Side-chain swaps in a minibinder against a response regulatory domain protein

The target is a response regulatory domain-containing protein from the Bacteroidota/Chlorobiota group.

Target sequence: MKMKNILFYSPDLSFCASVLMYFEKKYAVTTTNDFHQIEVFLKNSEFDMLILDSQPNEKIEQLICNIRPIPIIMTYVFTRNILTLESQIRSHVNAILYKPFDFEEMSGKIDILMAN

Starting binder sequence: SQARRERWMDLVLITVALIVSGAAPDASEEELDELIAELDSDLLQAALSLFLENPEVFDGDMEEIVEAVNQALAKRGVRITKEQLQAAEDAYN

In silico complex, binder last:
Amino acid sequence: MKMKNILFYSPDLSFCASVLMYFEKKYAVTTTNDFHQIEVFLKNSEFDMLILDSQPNEKIEQLICNIRPIPIIMTYVFTRNILTLESQIRSHVNAILYKPFDFEEMSGKIDILMAN
Amino acid sequence: SQARRERWMDLVLITVALIVSGAAPDASEEELDELIAELDSDLLQAALSLFLENPEVFDGDMEEIVEAVNQALAKRGVRITKEQLQAAEDAYN
Repeated sequence: MKMKNILFYSPDLSFCASVLMYFEKKYAVTTTNDFHQIEVFLKNSEFDMLILDSQPNEKIEQLICNIRPIPIIMTYVFTRNILTLESQIRSHVNAILYKPFDFEEMSGKIDILMAN
Repeated sequence: SQARRERWMDLVLITVALIVSGAAPDASEEELDELIAELDSDLLQAALSLFLENPEVFDGDMEEIVEAVNQALAKRGVRITKEQLQAAEDAYN
């Protein structure tokens, strides 16, 4: 069975490197720290999951509304000022991981969504 | 309305954070943001899941909101009272 492909976006290069290293033997992970590359990657390759490490904002909402239906996980710090966006984000993504979390929590969430 | 639901969810998060931290209801908005960000992730998820999965709870009165929140948070050992939720409304509304 072919290894599942994950696209991981984060503006934090250290986080990108850590994700790549942690999952290197379990998933085929492609990382980018460039928001505009997300759609380029999705158009040029088949991914089984998208992970978006970003606070919610209008650009993220527009992205998740317009991409094809693959599992999406978002990771961010919960703040009270994003509560108005939470229901809209939740309607377009499959899971949210509120920081701080460890890689075991991330791996468990990925495994659950990939099993479906 | 969605605005009302969001307002009451915000007050619930404040109330939970004050109880967990032991802080008085005179914390600044910045302090509240810090206290909420420090909540255990499972506790935060349980509270937010109530809002997202059963948002109509927040159309009810304080007693109804308190009951639903306490049911959602029972396994995490957190319980709020109407008086605590009222105090948060008075302090931060």

All structures and binding outcomes described here were computed, not measured.

1. The first swap, L44D, replaced a leucine in binder helix 3. The starting design had no reliable docked position, so its contacts were unknown. L44D was predicted to render the binder less potent, and the start remained the baseline. An uncertain model put the site near target F78 and Y98, aromatic neighbors that would suit leucine better than a charged aspartate.

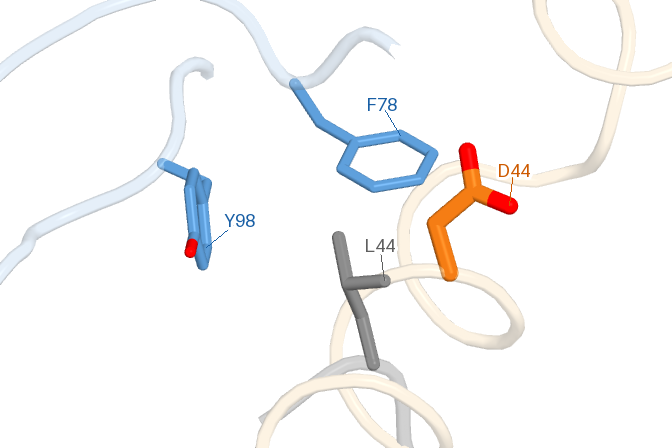
L44D near target F78 and Y98, with the old side chain in gray, the new one in orange and target residues in blue. Each close-up shows one of several predicted models, with close polar atoms joined by dashes; some don't hold up in repeat predictions, and the text doesn't count them.

2. I36D replaced a helix 2 isoleucine whose partners were likewise unknown. Versus the baseline, this variant was probably the weaker binder. It had no dependable pose either, but aspartate is costly to bury and may have spoiled a nonpolar contact.

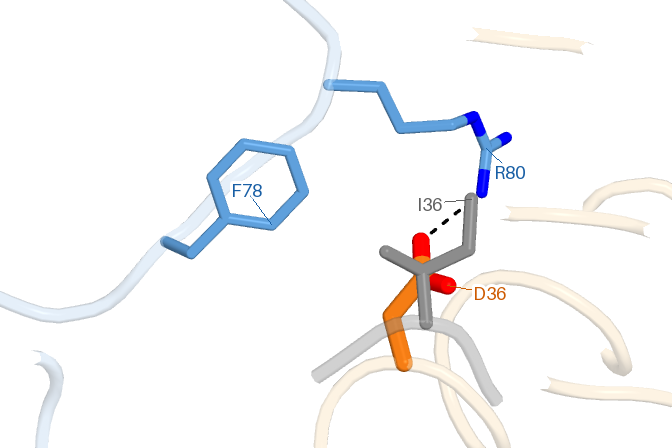
I36D beside target F78 and R80.

3. L48E put an acid in place of another helix 3 leucine with no assigned contacts. With L48E, the modelled binder may well have bound less avidly. Its placement stayed uncertain, though a third loss of this kind suggested that these positions needed hydrophobic side chains.

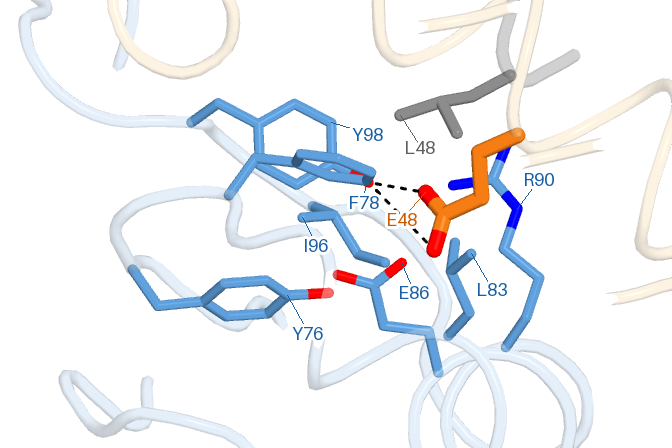
L48E among target residues including F78, E86 and Y98.

4. Q45E turned a helix 3 amide, its partners unresolved, into an acid of similar shape. There was reason to expect neither stronger nor weaker binding. No trustworthy contacts emerged to explain this tolerance, and glutamine stayed.

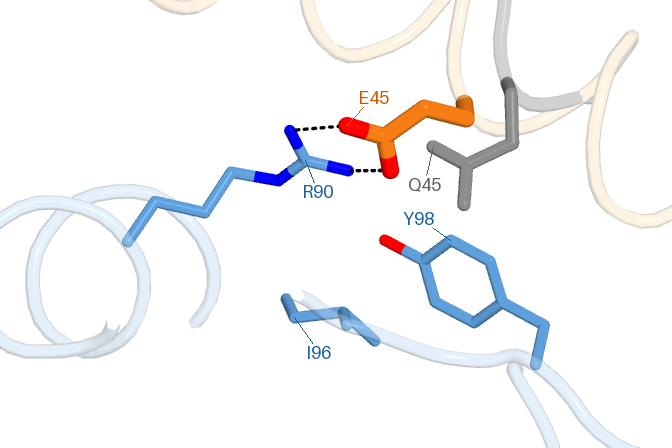
Q45E with target R90, I96 and Y98.

5. L44A+Q45M changed two adjacent helix 3 residues, still without known contacts. The direction of predicted binding was downward. The pose remained unsettled. Losing leucine's bulk would fit step 1, but the methionine could also have been responsible.

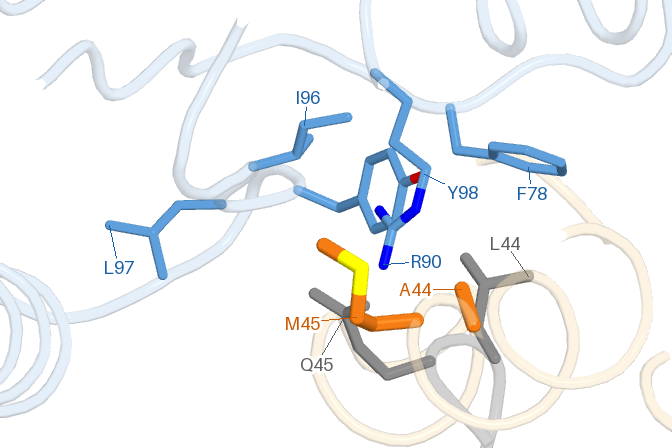
L44A+Q45M with target F78, R90, I96, L97 and Y98.

6. I14R exchanged a helix 1 isoleucine of undetermined contacts for arginine. In the prediction, it rendered the binder neither more nor less potent, and it was set aside. Arginine's long nonpolar stem may have stood in for isoleucine, though no reliable pose supported this.

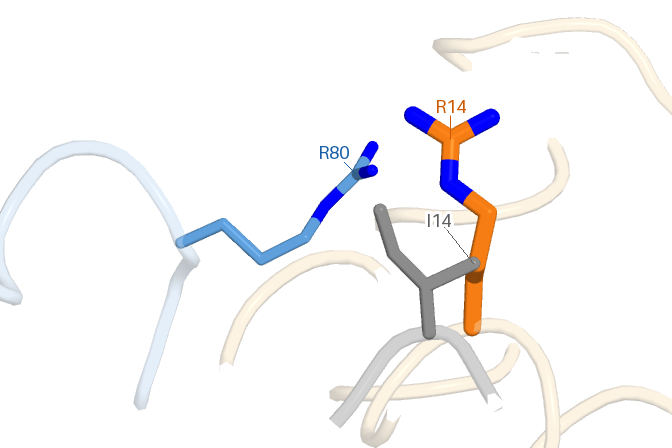
I14R beside target R80.

7. D10Y replaced a helix 1 aspartate, also without established partners. Versus the baseline, the variant was probably the weaker binder. Docking was again ambiguous; the large ring may have fitted poorly where a short polar group had been.

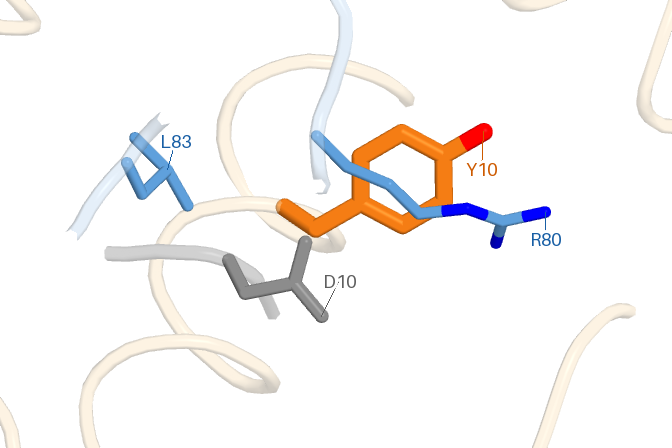
D10Y near target R80 and L83.

8. A91R replaced a helix 6 alanine with no known target contact. With A91R, the modelled binder may well have bound more avidly, and it became the baseline. The complex now had a well-defined pose, yet R91 made no lasting contact with the target. Contacts therefore did not explain the gain, which may have been indirect.

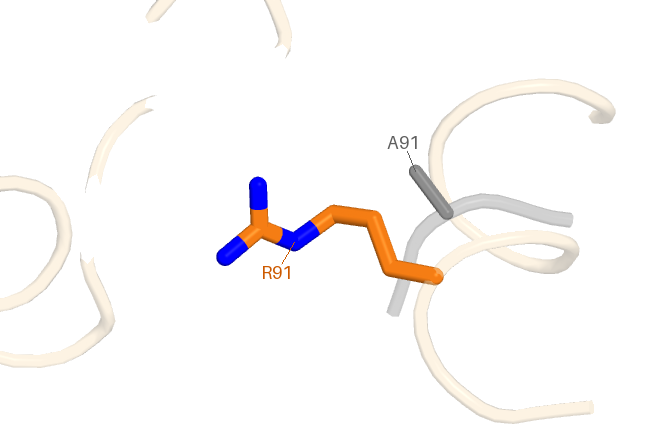
A91R, with no target residue close enough to be drawn.

9. L48I altered the helix 3 leucine that now rested against target F78 and Y98. There was reason to expect about the same binding, so leucine was retained. Isoleucine kept both aromatic contacts and also reached target E86. Taken with step 3, this suggested that hydrophobic character mattered more here than exact branching.

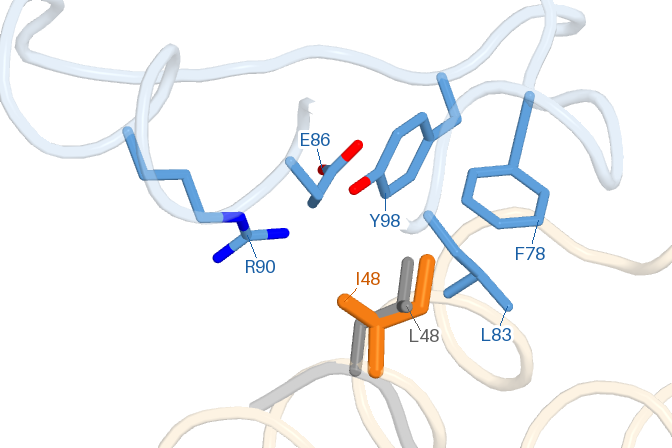
L48I with target F78, L83, E86, R90 and Y98.

10. M9K+I14S changed two helix 1 residues: M9 lay against target L83, and I14 against target R80. Predicted binding went sharply downward. The variant no longer docked in a definite way, plausibly because two nonpolar contacts had given way to a charge and a small hydroxyl group. Neither swap was tested alone.

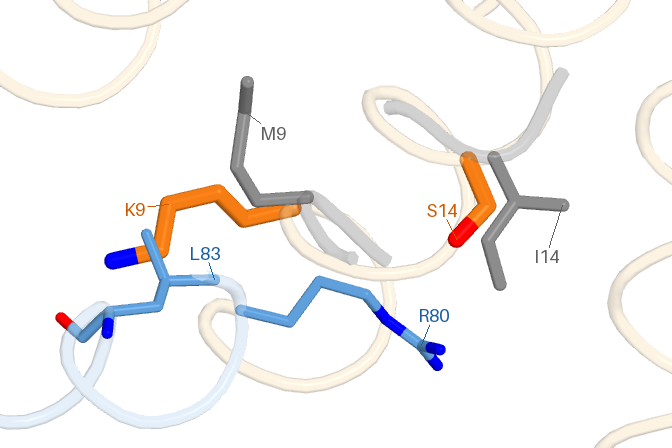
M9K+I14S laid onto the earlier design's pose, with target R80 and L83.

11. D10S+S49E replaced D10 in helix 1, which formed a salt bridge with target R80, and S49 in helix 3, which grazed target R90. The pair was predicted to render the binder more potent, and both swaps entered the baseline. S10 only brushed target R80 and L83, E49 had no steady partner, and binder Y92 lost a hydrogen bond to R80. These contacts did not account for the improvement, and this step alone could not assign the credit.

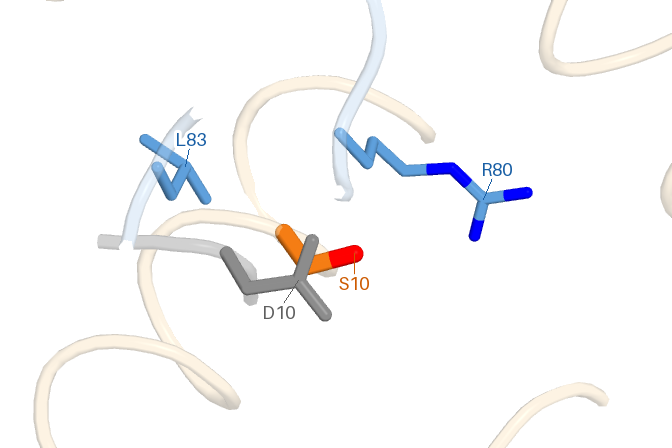
D10S near target R80 and L83.

12. E6K+D33E changed E6 in helix 1, which sat against target T84, and D33 in helix 2, which formed a salt bridge with target R80. Versus the baseline, this variant was probably the weaker binder. K6 made only glancing contact with target L83 and T84. E33 kept the bridge, hydrogen-bonded to the R80 backbone and met target T79. The charge reversal at position 6 may have outweighed these additions, although the two effects were not separated.

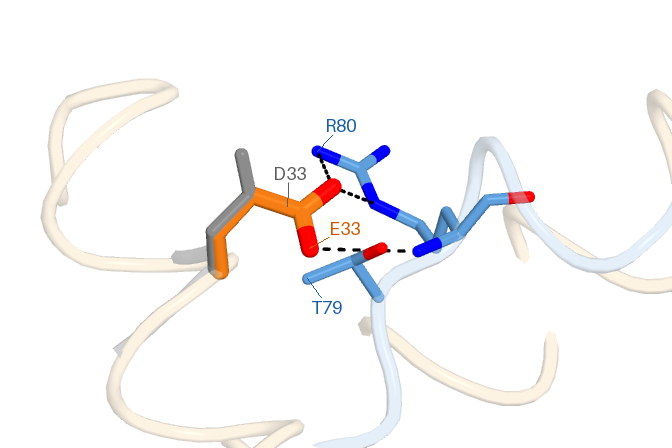
D33E with target T79 and R80.

13. L52A shortened a helix 3 leucine that pressed against target E86, S87 and R90. With L52A, the modelled binder may well have bound more avidly, and the swap was carried forward. Alanine just skimmed R90. A likely reading was that leucine had crowded this polar patch or screened it from water without offering any hydrogen bonds.

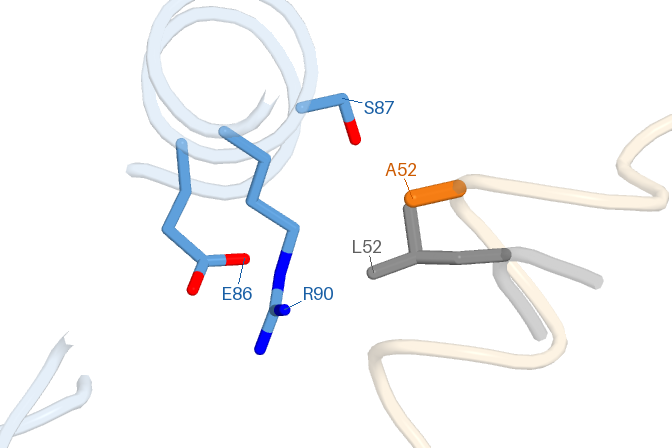
L52A facing target E86, S87 and R90.

14. L13K+A37G replaced L13 in helix 1, packed against target F78, and A37 in helix 2, in faint contact with target V77, F78, K99 and P100. There was reason to expect much weaker binding. No reliable pose remained. Lysine may have disrupted the nonpolar packing at F78, and flexible glycine may have loosened helix 2; either or both could have caused the loss.

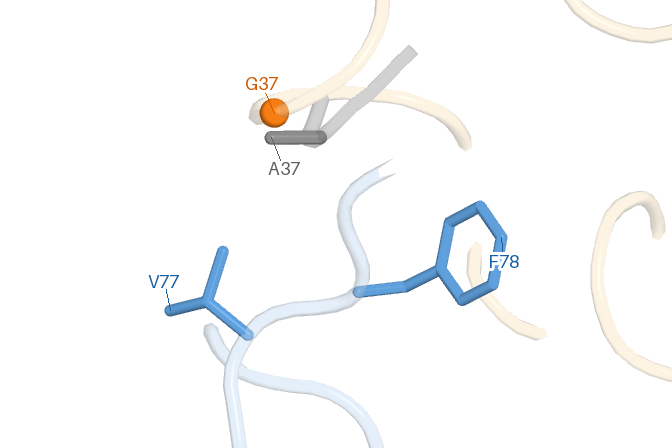
A37G laid onto the earlier design's pose, with target V77 and F78.

15. E29R reversed the charge of a helix 2 glutamate that formed a salt bridge with target R80. The direction of computed binding was steeply downward. R29 scarcely met R80, and the bridge was gone. Attraction had presumably become repulsion, and because the swap came alone, it was good evidence for an acid at this position.

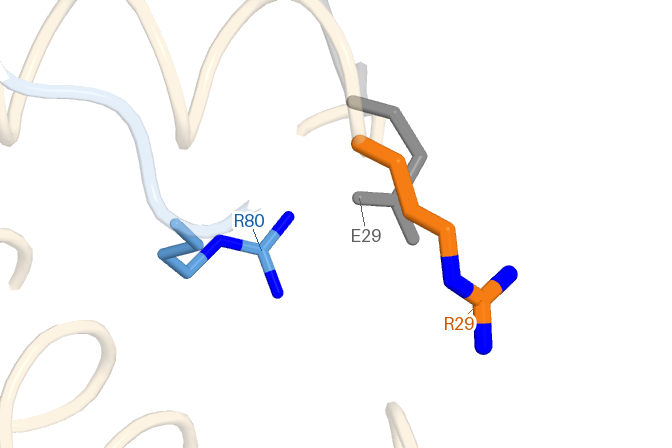
E29R beside target R80.

16. E49S restored the original serine in helix 3, where the baseline's glutamate now lightly touched target R90. It was predicted to render the binder less potent, so E49 stayed. Serine gained a hydrogen bond to R90, so direct contacts did not explain the loss. Glutamate may have offered longer-range attraction to that arginine, which would also suggest that S49E had contributed in step 11.

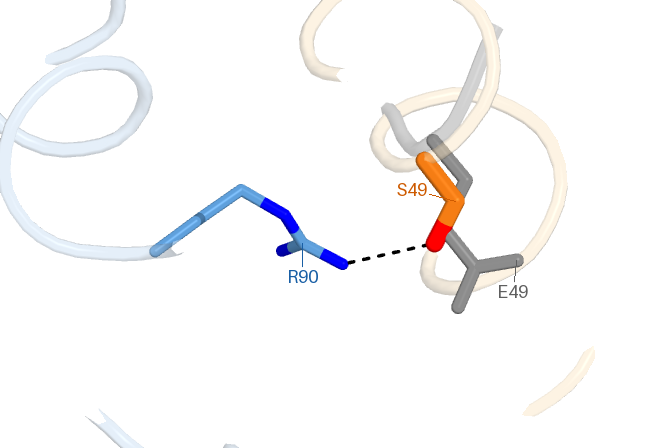
E49S beside target R90.

17. Q45N shortened a helix 3 glutamine that hydrogen-bonded to target R90 and the backbone of target I96 while lying against target Y98. Versus the baseline, the variant was probably the stronger binder, and it was adopted. Asparagine kept all three contacts. Binder S41 gained packing against Y98 and a hydrogen bond to its backbone, and binder D42 gained a salt bridge with target K109, while binder E6 lost its packing on target T84. The shorter amide may have let this part of helix 3 settle closer.

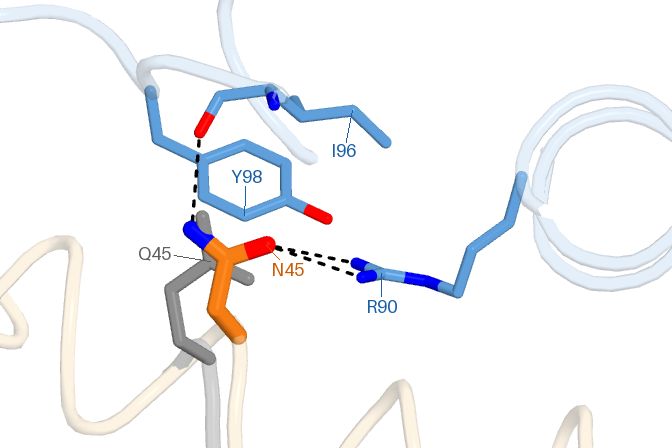
Q45N with target R90, I96 and Y98.

18. N45S+L48A trimmed two helix 3 residues: N45, which engaged target R90, I96 and Y98, and L48, which rested on target F78 and Y98. With both swaps, the modelled binder may well have bound far less avidly. The smaller side chains made only marginal contacts, and both hydrogen bonds at position 45 vanished. Binder S41 also lost its packing on Y98, D42 its bridge to target K109, and E29 its backbone hydrogen bond to target R80. The pair seemed to have loosened the wider interface, though each swap's share was unknown.

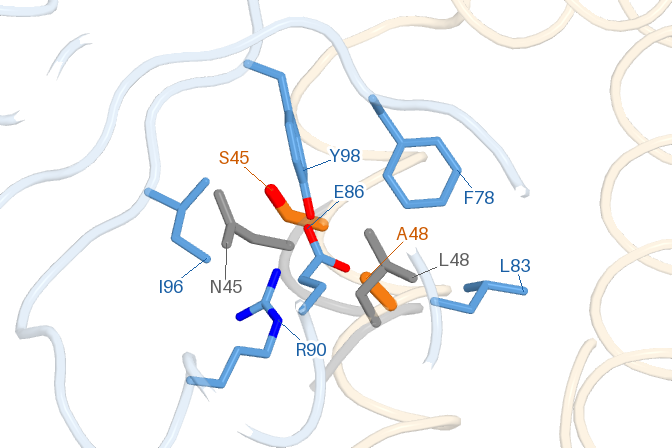
N45S+L48A among target residues including F78, R90, I96 and Y98.

The best design came from step 17 and carried D10S+Q45N+S49E+L52A+A91R. It was predicted to bind far better than the start, with a confidently modelled interface.

Final binder sequence: SQARRERWMSLVLITVALIVSGAAPDASEEELDELIAELDSDLLNAALELFAENPEVFDGDMEEIVEAVNQALAKRGVRITKEQLQAAEDRYN

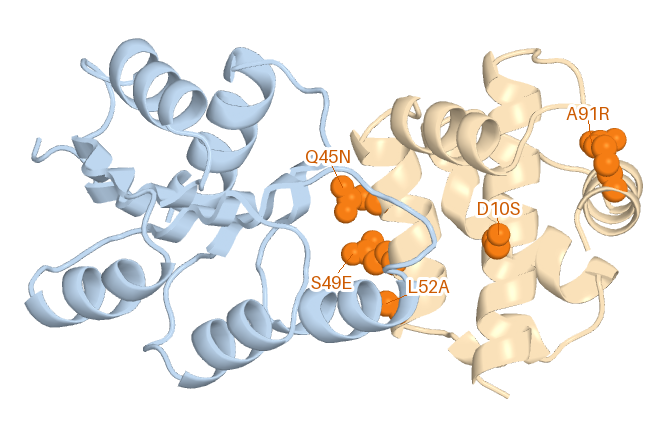
The whole final complex, with the target in pale blue, the binder in pale orange and side chains that differ from the start as orange spheres.

Overall, the predictions favored sizeable hydrophobic side chains over target F78, Y98 and L83. Binder L13, I36, L44 and L48 covered F78, with L44 and L48 also meeting Y98, while binder M9 and F51 covered L83. Around target R80 they favored acids at binder positions 29 and 33, supported by a hydrogen bond from S10 and packing from I14 and I36.

Along binder helix 3, the preference was for a short amide at 45, reaching target R90 and the I96 backbone, with S41 and D42 engaging target Y98 and K109. Glutamate was favored over serine at 49, and alanine over leucine at 52. Arginine at 91, in helix 6, helped for reasons the contacts did not reveal.

The predictions argued against a positive charge at 29, a bulky ring at 10 and acids at 36, 44 or 48. Less directly, since those swaps came in pairs, they also discouraged lysine at 6, 9 or 13, and very small side chains at 14, 44, 45 or 48.